Nanobody mutations at a helical site on Large protein

A leucine on one of the target's helices offers a nonpolar patch to a binder, with small helical residues nearby and aspartate-rich loops at the edges of the site. The target is Large protein, possibly just one domain of it, and the binder is a 122-residue nanobody (VHH). All structures and binding outcomes here are computed, with no experiment behind them.

Target sequence: MQADVVANGDHSMALSGNIQLARGEIVPGTDAHHIVSRTHRLAKFSRKYLFDWRIGIDDADNGVFLPRAPGANIAGLEKANAHDPIHSKLYHATVAARLLGRRTDGAAAGRAELQSMRADMIAGVFPYRRA

Starting nanobody: QVQLVESGGGSVQAGGSLRLSCAASGSTVSDLATGWYRQAPGKQRELVAAIVGGDYTNYADFVKGRFTISRDNAKNTVYLQMNSLKPEDTAVYYCKAILLSRSRTYSNKAYWGQGTQVTVSS

In silico complex, binder last:
């Protein structure tokens, strides 16, 4: 049967808790998604940018609740990018490029960029496959 | 049911210290994401500090290293140590907890304490 690959470790719970404390309770049936991946090799430079800004990997600004699969009927997330297909080379390259563009602008700009990427994912327009 | 009881508020002169306690019952604090919030009259409630899972902590920018959040699992209590207090810190302080679940079908519920007054005189 399906193997649930959603991270059940301390980091996934910490991210979820940080999002909920900062932005309020979310709609059930979603996963907490790290915008900059905690472990993926293609997120290496993105992790360095967060480190330089002293933004923790489980910081609420590095997180967003997303539906697991496309077409989920979850209020407020009807158009959102889905978590399962999002982890692509294009996804990680896009995150790195957007953070790189802010790397010398200070932590506030880094946080603003994370927030902008979160908004794009909620709107369903964050690139993860060719257009 | 998770219940939260704050204590440790009071009056103190600027530069002084207070330690707030949030005693939890109905769940262990290690299963909670816990945050301290404050609300001054006429202002919105704002997050001050949080402690979540594996002792991940974070602080609002206005804290500037003056406050430390911690937990004591044996006493099932979360603390906010507040040092170098300023009159601007005057507010009602609230403890909030969210019971975390690894189940993706579980809706996390938030619990609030009653609040404890902190007054810092110049």
């Amino acid at each position: 049967m399906q193997a649930d690959v959603v991270a059940n470790g301390d980091h996934s719970m910490a991210l979820s808790g940080n999002i909920q404390l900062a932005r309020g309770e979310i709609v059930p049936g979603t996963d907490a998604h790290h915008i900059v991946s905690r472990t993926h090799r293609l997120a290496k430079f993105s992790r360095k940018y967060l480190f330089d800004w002293r933004i923790g990997i489980d910081d609420a600004d590095n997180g967003v609740f997303l539906p697991r699969a496309p077409g989920a009927n979850i209020a407020g997330l009807e158009k959102a990018n889905a978590h399962d297909p999002i982890h692509s080379k294009l996804y990680h390259a896009t995150v790195a490029a957007r953070l790189l563009g802010r790397r010398t602008d200070g932590a506030a700009a880094g946080r603003a960029e994370l927030q902008s990427m979160r908004a794009d994912m909620i709107a369903g327009v964050f690139p993860y496959r060719r257009a | 049911q998770v219940q939260l009881v704050e204590s440790g508020g009071g009056s103190v002169q600027a530069g002084g210290s207070l330690r707030l306690s949030c005693a939890a019952s109905g769940s262990t604090v290690s299963d909670l994401a816990t945050g301290w919030y404050r609300q001054a009259p006429g202002k919105q409630r704002e997050l001050v500090a949080a402690i979540v899972g594996g002792d991940y902590t974070n602080y609002a920018d206005f804290v500037k290293g003056r406050f430390t959040i911690s937990r004591d699992n044996a006493k099932n209590t979360v603390y906010l140590q507040m040092n170098s207090l300023k009159p601007e810190d005057t507010a009602v302080y609230y403890c909030k907890a969210i019971l975390l679940s690894r189940s993706r079908t579980y809706s996390n519920k938030a619990y609030w304490g009653q609040g404890t007054q902190v007054t810092v005189s110049s």

Numbering is sequential along each chain and follows no antibody scheme. At the start, binder A33, Y37, K96 and I98 surround that leucine, target L21. In CDR2, binder V52 and Y56 lie against target N18 and its neighbors, while CDR3 reaches from target M13 to D31. Each variant is built on and compared with the reference, the best design up to that point, beginning with this one.

The predicted affinity conferred by T34→I + S103→D exceeds that of the reference. Binder position 34 in CDR1 only grazes target L21 as either residue, and 103 in CDR3 has no lasting contact before or after. Binder N58 even loses its hydrogen bond to target N18, so the contacts do not explain the gain. Both mutations are kept.

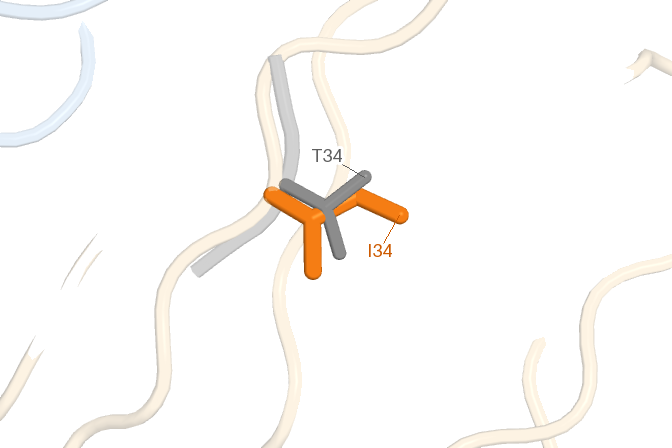
T34→I, with no target residue near enough to draw; close-ups show the old side chain in gray, the new one in orange and target residues in blue. Dashes in these pictures mark polar contacts in a single prediction; the discussion ignores those that don't recur across predictions.

For I34→F + T57→Y, the model reports a regression from the reference. F34 still just brushes target L21, and position 57 in CDR2 stays off the target. Binder A50 gains packing on target L21 and binder R104 a backbone hydrogen bond to target G29, but binder A33 loses target G17 and L21. The added bulk may shift the nanobody on the helix. Neither mutation is kept.

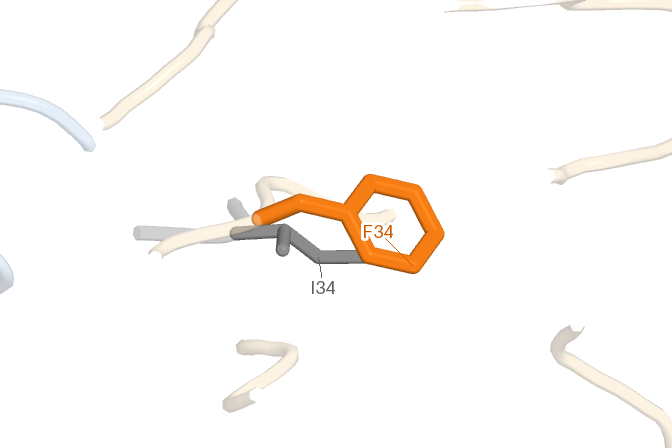
I34→F, with no target residue close enough to appear.

Calculations indicate that G54→V + L100→F + R102→F + N108→S strongly disfavors complex formation. No reliable pose emerges. In the reference, binder G54 in CDR2 is free of the target, while in CDR3, L100 and R102 rest on target M13 and N108 on target I26. R102 also forms a salt bridge with target D10, which phenylalanine cannot replace, though that is only one possible cause. The reference stands.

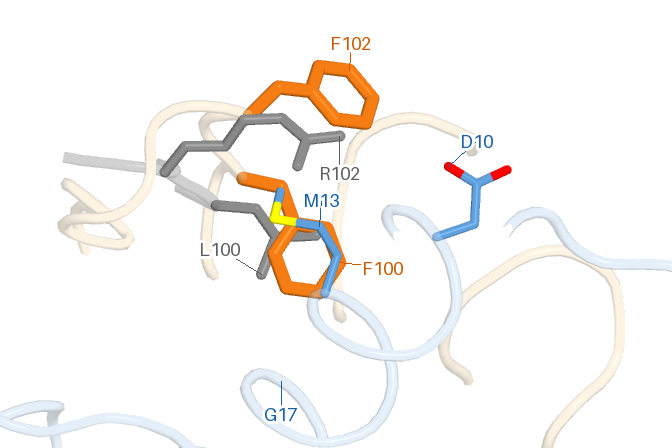
L100→F and R102→F beside target D10, M13 and G17.

Variant L100→F + R104→Y is predicted to be a severely compromised binder. Its placement is too uncertain to read contacts from. The CDR3 mutations replace the leucine on target M13 and the arginine that hydrogen-bonds to the backbone of target T30. Rigid rings may fit these spots poorly, and both are discarded.

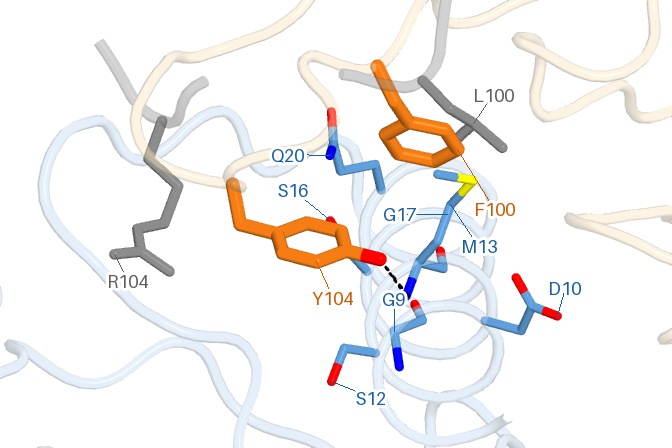
R104→Y and L100→F, with target residues including M13, S16, G17 and Q20.

Swapping in G54→N + Y56→W + N108→Y is expected to leave a much weaker binder. The model cannot settle on a complex. In the reference, binder Y56 lies against target N18 and D58 and hydrogen-bonds to the backbone of target D59. Tryptophan is larger and lacks the hydroxyl, but losing binder G54 or enlarging N108 beside target I26 could also matter. None is retained.

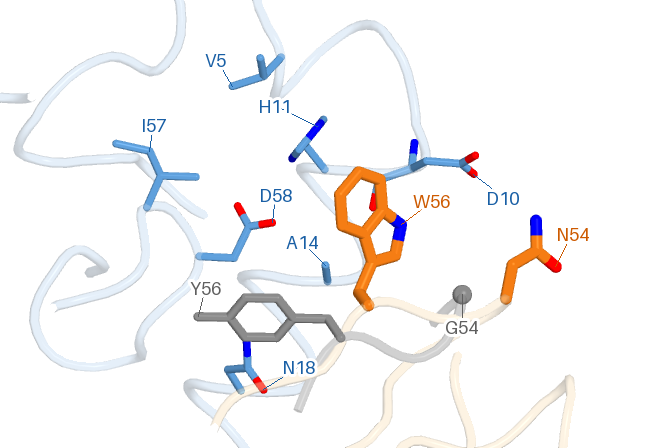
Y56→W and G54→N near target D10, A14, N18 and D58.

The computed affinity with I34→W + A50→L + A110→H falls far below that of the reference. No dependable pose results. Binder I34 and A50, the latter in CDR2, sit at the fringe of target L21, and A110 in CDR3 has no stable contact. All three grow, so crowding is plausible, and the set is dropped.

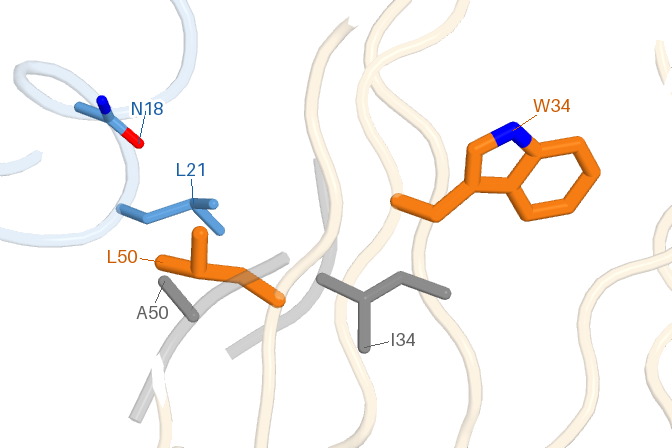
A50→L and I34→W with target N18 and L21.

For G35→E + G54→S + S101→N, the prediction is a large step back. The complex is unresolved. Binder G35 in CDR1 lightly touches target L21 in the reference, as S101 in CDR3 does target M13. Glutamate at 35 would put bulk and charge beside a nonpolar side chain, a likely but unisolated penalty. The reference is unchanged.

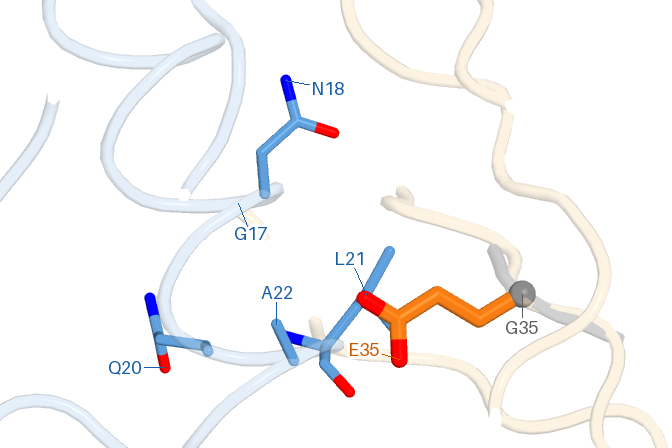
G35→E laid onto the earlier design's pose, near target G17, Q20 and L21.

Calculations indicate that A50→G + L100→I + R104→K is roughly neutral toward complex formation. Binder G50 still skims target L21, and I100 keeps the packing on target M13. K104 trades arginine's hydrogen bond to target T30 for a salt bridge with target D31, close to the like charge of target R68. Binder K96 gains a salt bridge with target E25, while Y37 loses packing on target L21. Gains and losses may cancel, and nothing is carried forward.

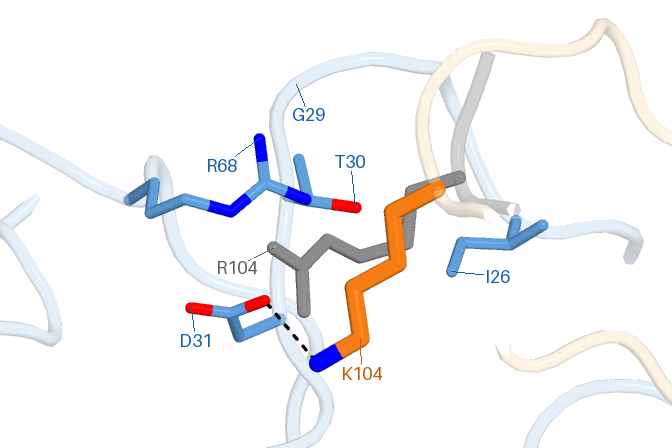
R104→K among target G29, T30, D31 and R68.

Variant G35→L + Y56→F + K96→M + N108→K behaves in the model as a far poorer binder. It has no credible pose. Binder G35 and the CDR3 residue K96 both change beside target L21, position 56 loses its hydroxyl, and a charge replaces N108 next to target I26. More hydrophobic bulk near the leucine does not rescue this combination, which is set aside.

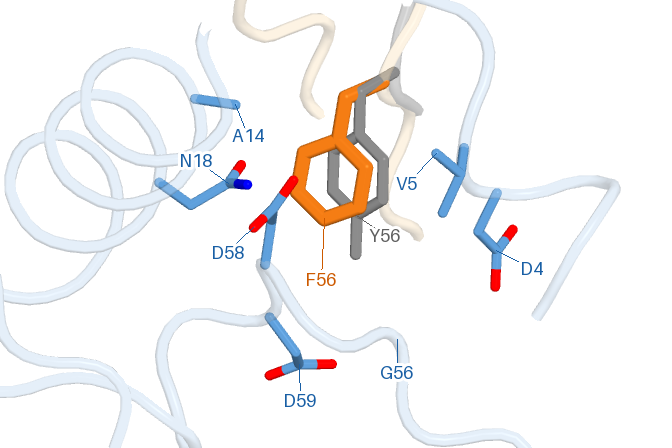
Y56→F laid onto the earlier design's pose, with target N18, G56, D58 and D59.

Swapping in G53→P + R104→K + Y106→R + S107→P gives a stronger predicted binder. Binder positions 53, 106 and 107 previously had no persistent contact. Now P107 in CDR3 rests against target P28, R106 grazes it, and P53 in CDR2 brushes target A14. K104 exchanges the bond to target T30 for a backbone hydrogen bond with target G29 and a salt bridge with target D31, still near target R68. Binder N58 regains its bond to target N18, and L100 extends to target G17. The prolines may steady the loops, but no mutation can be credited alone. All four enter the reference.

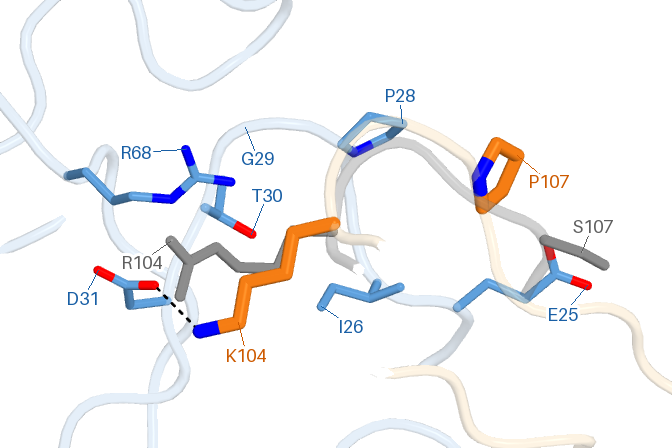
R104→K and S107→P along target P28, G29, T30, D31 and R68.

The predicted affinity conferred by P53→D + Y56→A + I98→G + A110→T trails the reference by a wide margin. No trustworthy pose is found. The mutations strip away the binder's ring on target N18 and D58 and its CDR3 isoleucine on target Q20 and L21, probably leaving gaps. The lighter contacts of binder P53 with target A14 and A110 with target E25 are also at stake. None is adopted.

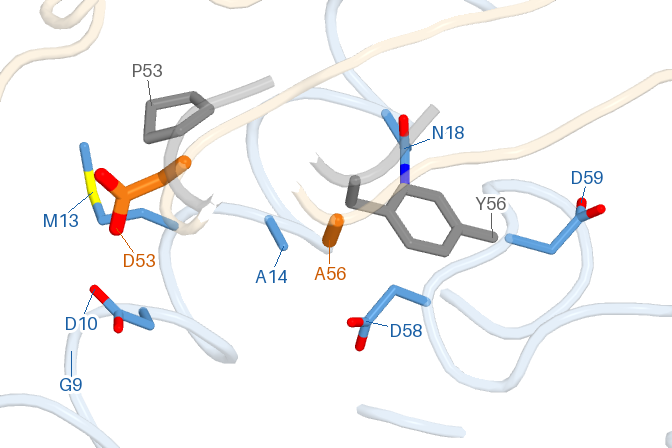
Y56→A and P53→D near target A14, N18, D58 and D59.

For N58→S + L99→E + A110→S, the model reports an improvement on the reference. Binder S110 hydrogen-bonds to target E25, which alanine only brushed; a small hydroxyl suits that carboxylate and may contribute to the gain. In CDR2, binder S58 gives up the hydrogen bond to target N18 for a faint contact. Position 99 in CDR3 stays off the target, and binder N108 loses its packing on target I26. All three are carried forward.

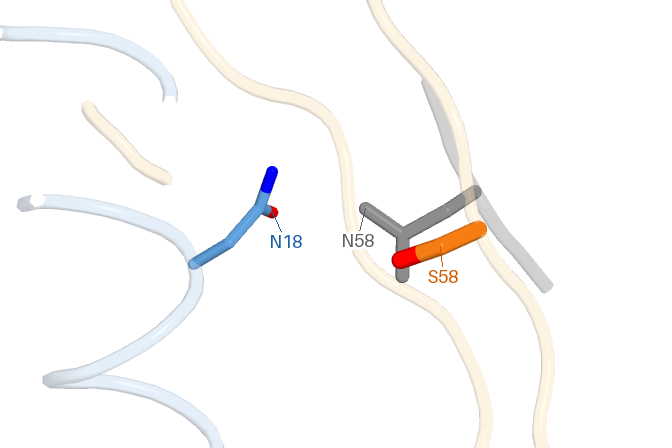
N58→S beside target N18.

Calculations indicate that G35→A + G54→K heavily disfavors complex formation. The nanobody cannot be placed with confidence. Binder G35 lies at the margin of target L21 and G54 has no steady partner, so lost contacts explain little. Either glycine may supply space or backbone freedom that a side chain removes. Both glycines stay.

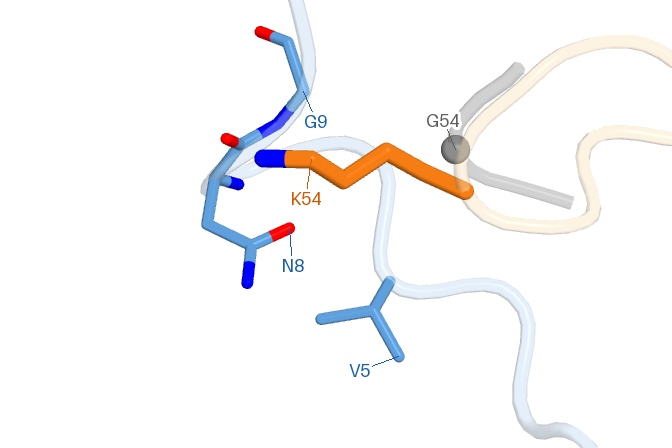
G54→K laid onto the earlier design's pose, near target V5, N8 and G9.

Variant D55→K + Y56→F + L100→H + S101→T is modelled as a badly compromised binder. Binder F56 leaves tyrosine's site on target N18, G56, D58 and D59 for target H11 and A14, and the hydrogen bond to D59 goes. This suggests the hydroxyl helps locate the ring. Binder H100 stays on target M13 and bonds to its backbone, but loses target G17. Binder T101 slips off target M13, and 55 in CDR2 remains out of contact. The reference holds.

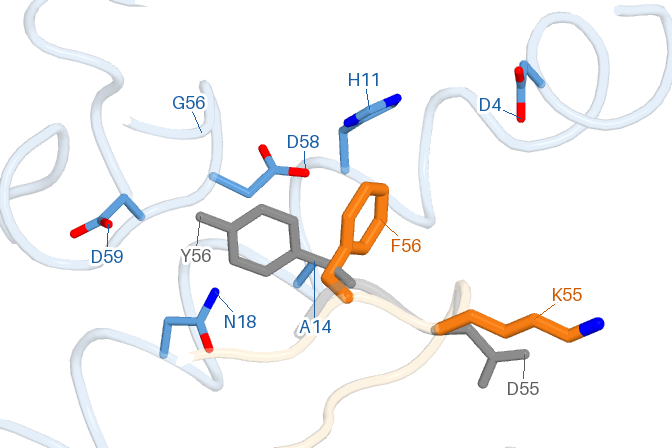
Y56→F and D55→K with target H11, A14, N18, G56, D58 and D59.

Swapping in G35→M + D55→F + T57→R + I98→D is expected to weaken binding greatly. There is no reliable pose. Binder D55 and T57 have no regular target partners, whereas aspartate at 98 would put a charge where isoleucine covers target Q20 and L21. Methionine at 35 may also crowd that leucine. The mutations are dropped.

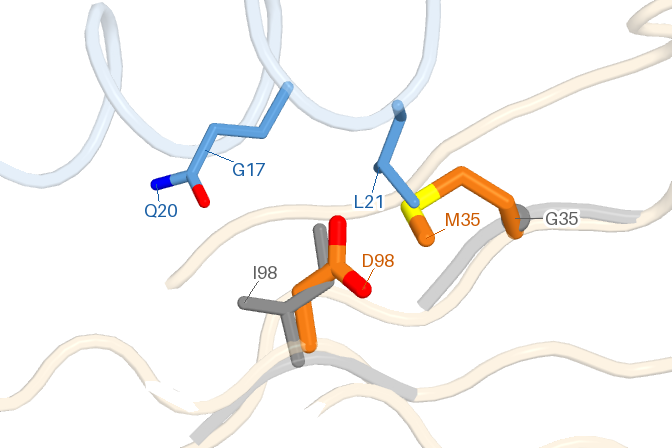
I98→D and G35→M laid onto the earlier design's pose, with target G17, Q20 and L21.

The computed affinity with G54→L + Y56→V + I98→N + S101→A lies well below that of the reference. Binder V56 loses all of tyrosine's contacts, and polar N98 only skims target Q20, L21 and E25. Binder A101 leaves target M13, and L100 loses target G17. New packing by binder L54 on target D10 and N108 on target Q20 and I26 apparently cannot compensate. Nothing is kept.

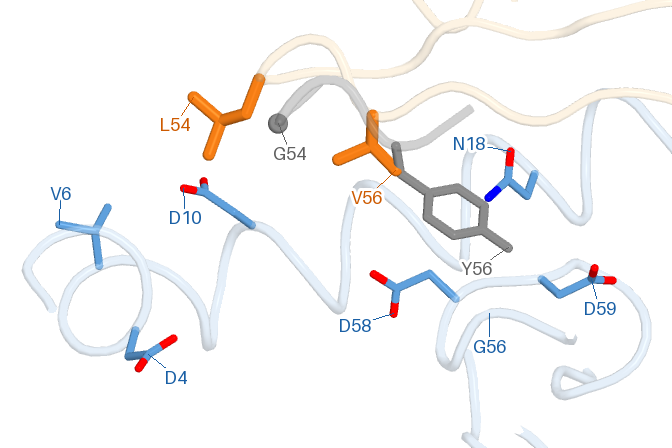
Y56→V and G54→L with target D10, N18, G56, D58 and D59.

For I34→P + D55→E + I98→P + R106→S, the prediction is a steep regression. The complex is poorly defined. Prolines at binder 34 and 98 remove backbone hydrogen-bond donors and may distort the surface facing target L21. Binder D55 has no contact to lose, and R106 only a light one with target P28. The reference stays.

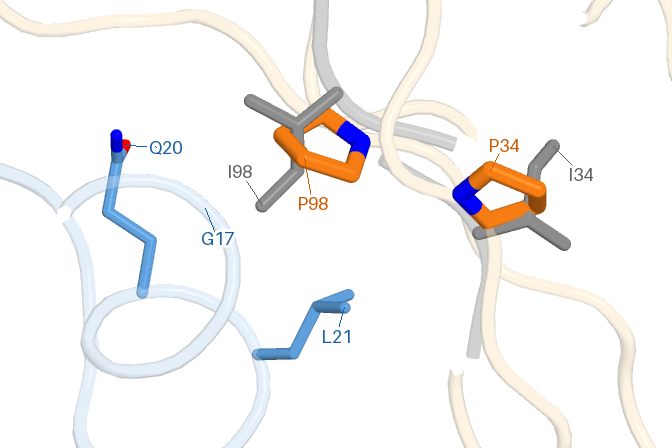
I98→P and I34→P laid onto the earlier design's pose, beside target G17, Q20 and L21.

Calculations indicate that G35→A + R106→L strongly disfavors complex formation. Again no pose is convincing, although binder G35 and R106 make only glancing contacts, with target L21 and P28 respectively. Both variants containing G35→A fare this way, suggesting that even a methyl group is too much there, but it is never tried alone. Neither mutation is retained.

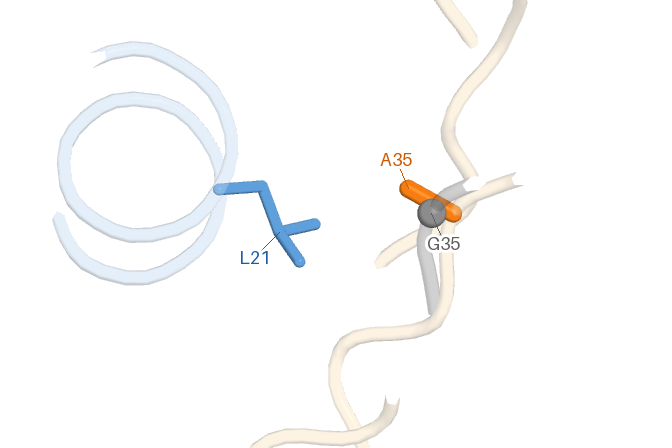
G35→A next to target L21.

The best design overall carries T34→I + G53→P + N58→S + L99→E + S103→D + R104→K + Y106→R + S107→P + A110→S. It is predicted to bind far better than the start, with moderate confidence in the modelled interface.

Final nanobody: QVQLVESGGGSVQAGGSLRLSCAASGSTVSDLAIGWYRQAPGKQRELVAAIVPGDYTSYADFVKGRFTISRDNAKNTVYLQMNSLKPEDTAVYYCKAIELSRDKTRPNKSYWGQGTQVTVSS

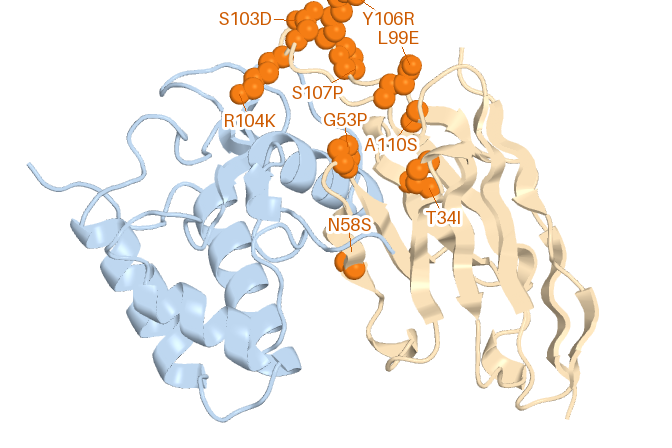
The final complex, with the target in pale blue, the binder in pale orange and side chains that differ from the start as orange spheres.

The predictions favor a close, largely nonpolar fit over the target's helix. Binder A33, Y37 and I98 cover target L21, with Y37 also bonding to its backbone. Binder L47 meets target A22, V52 covers target A14, G17 and N18, and L100 provides an aliphatic side chain for target M13. Binder position 56 appears to need tyrosine, whose ring lies on target N18, G56, D58 and D59 and whose hydroxyl can reach the D59 backbone.

Around that core, the favored design pairs binder R102 with target D10 and K104 with target D31, and sets binder P107 on target P28. Small polar side chains supply hydrogen bonds, from binder N108 to target Q20 and S110 to target E25.

Because mutations always come in groups, the warnings are inferences. The predictions favor keeping glycine at binder 35 and 54, tyrosine at 56 and isoleucine at 98, and avoiding aromatic side chains at 34 and 100.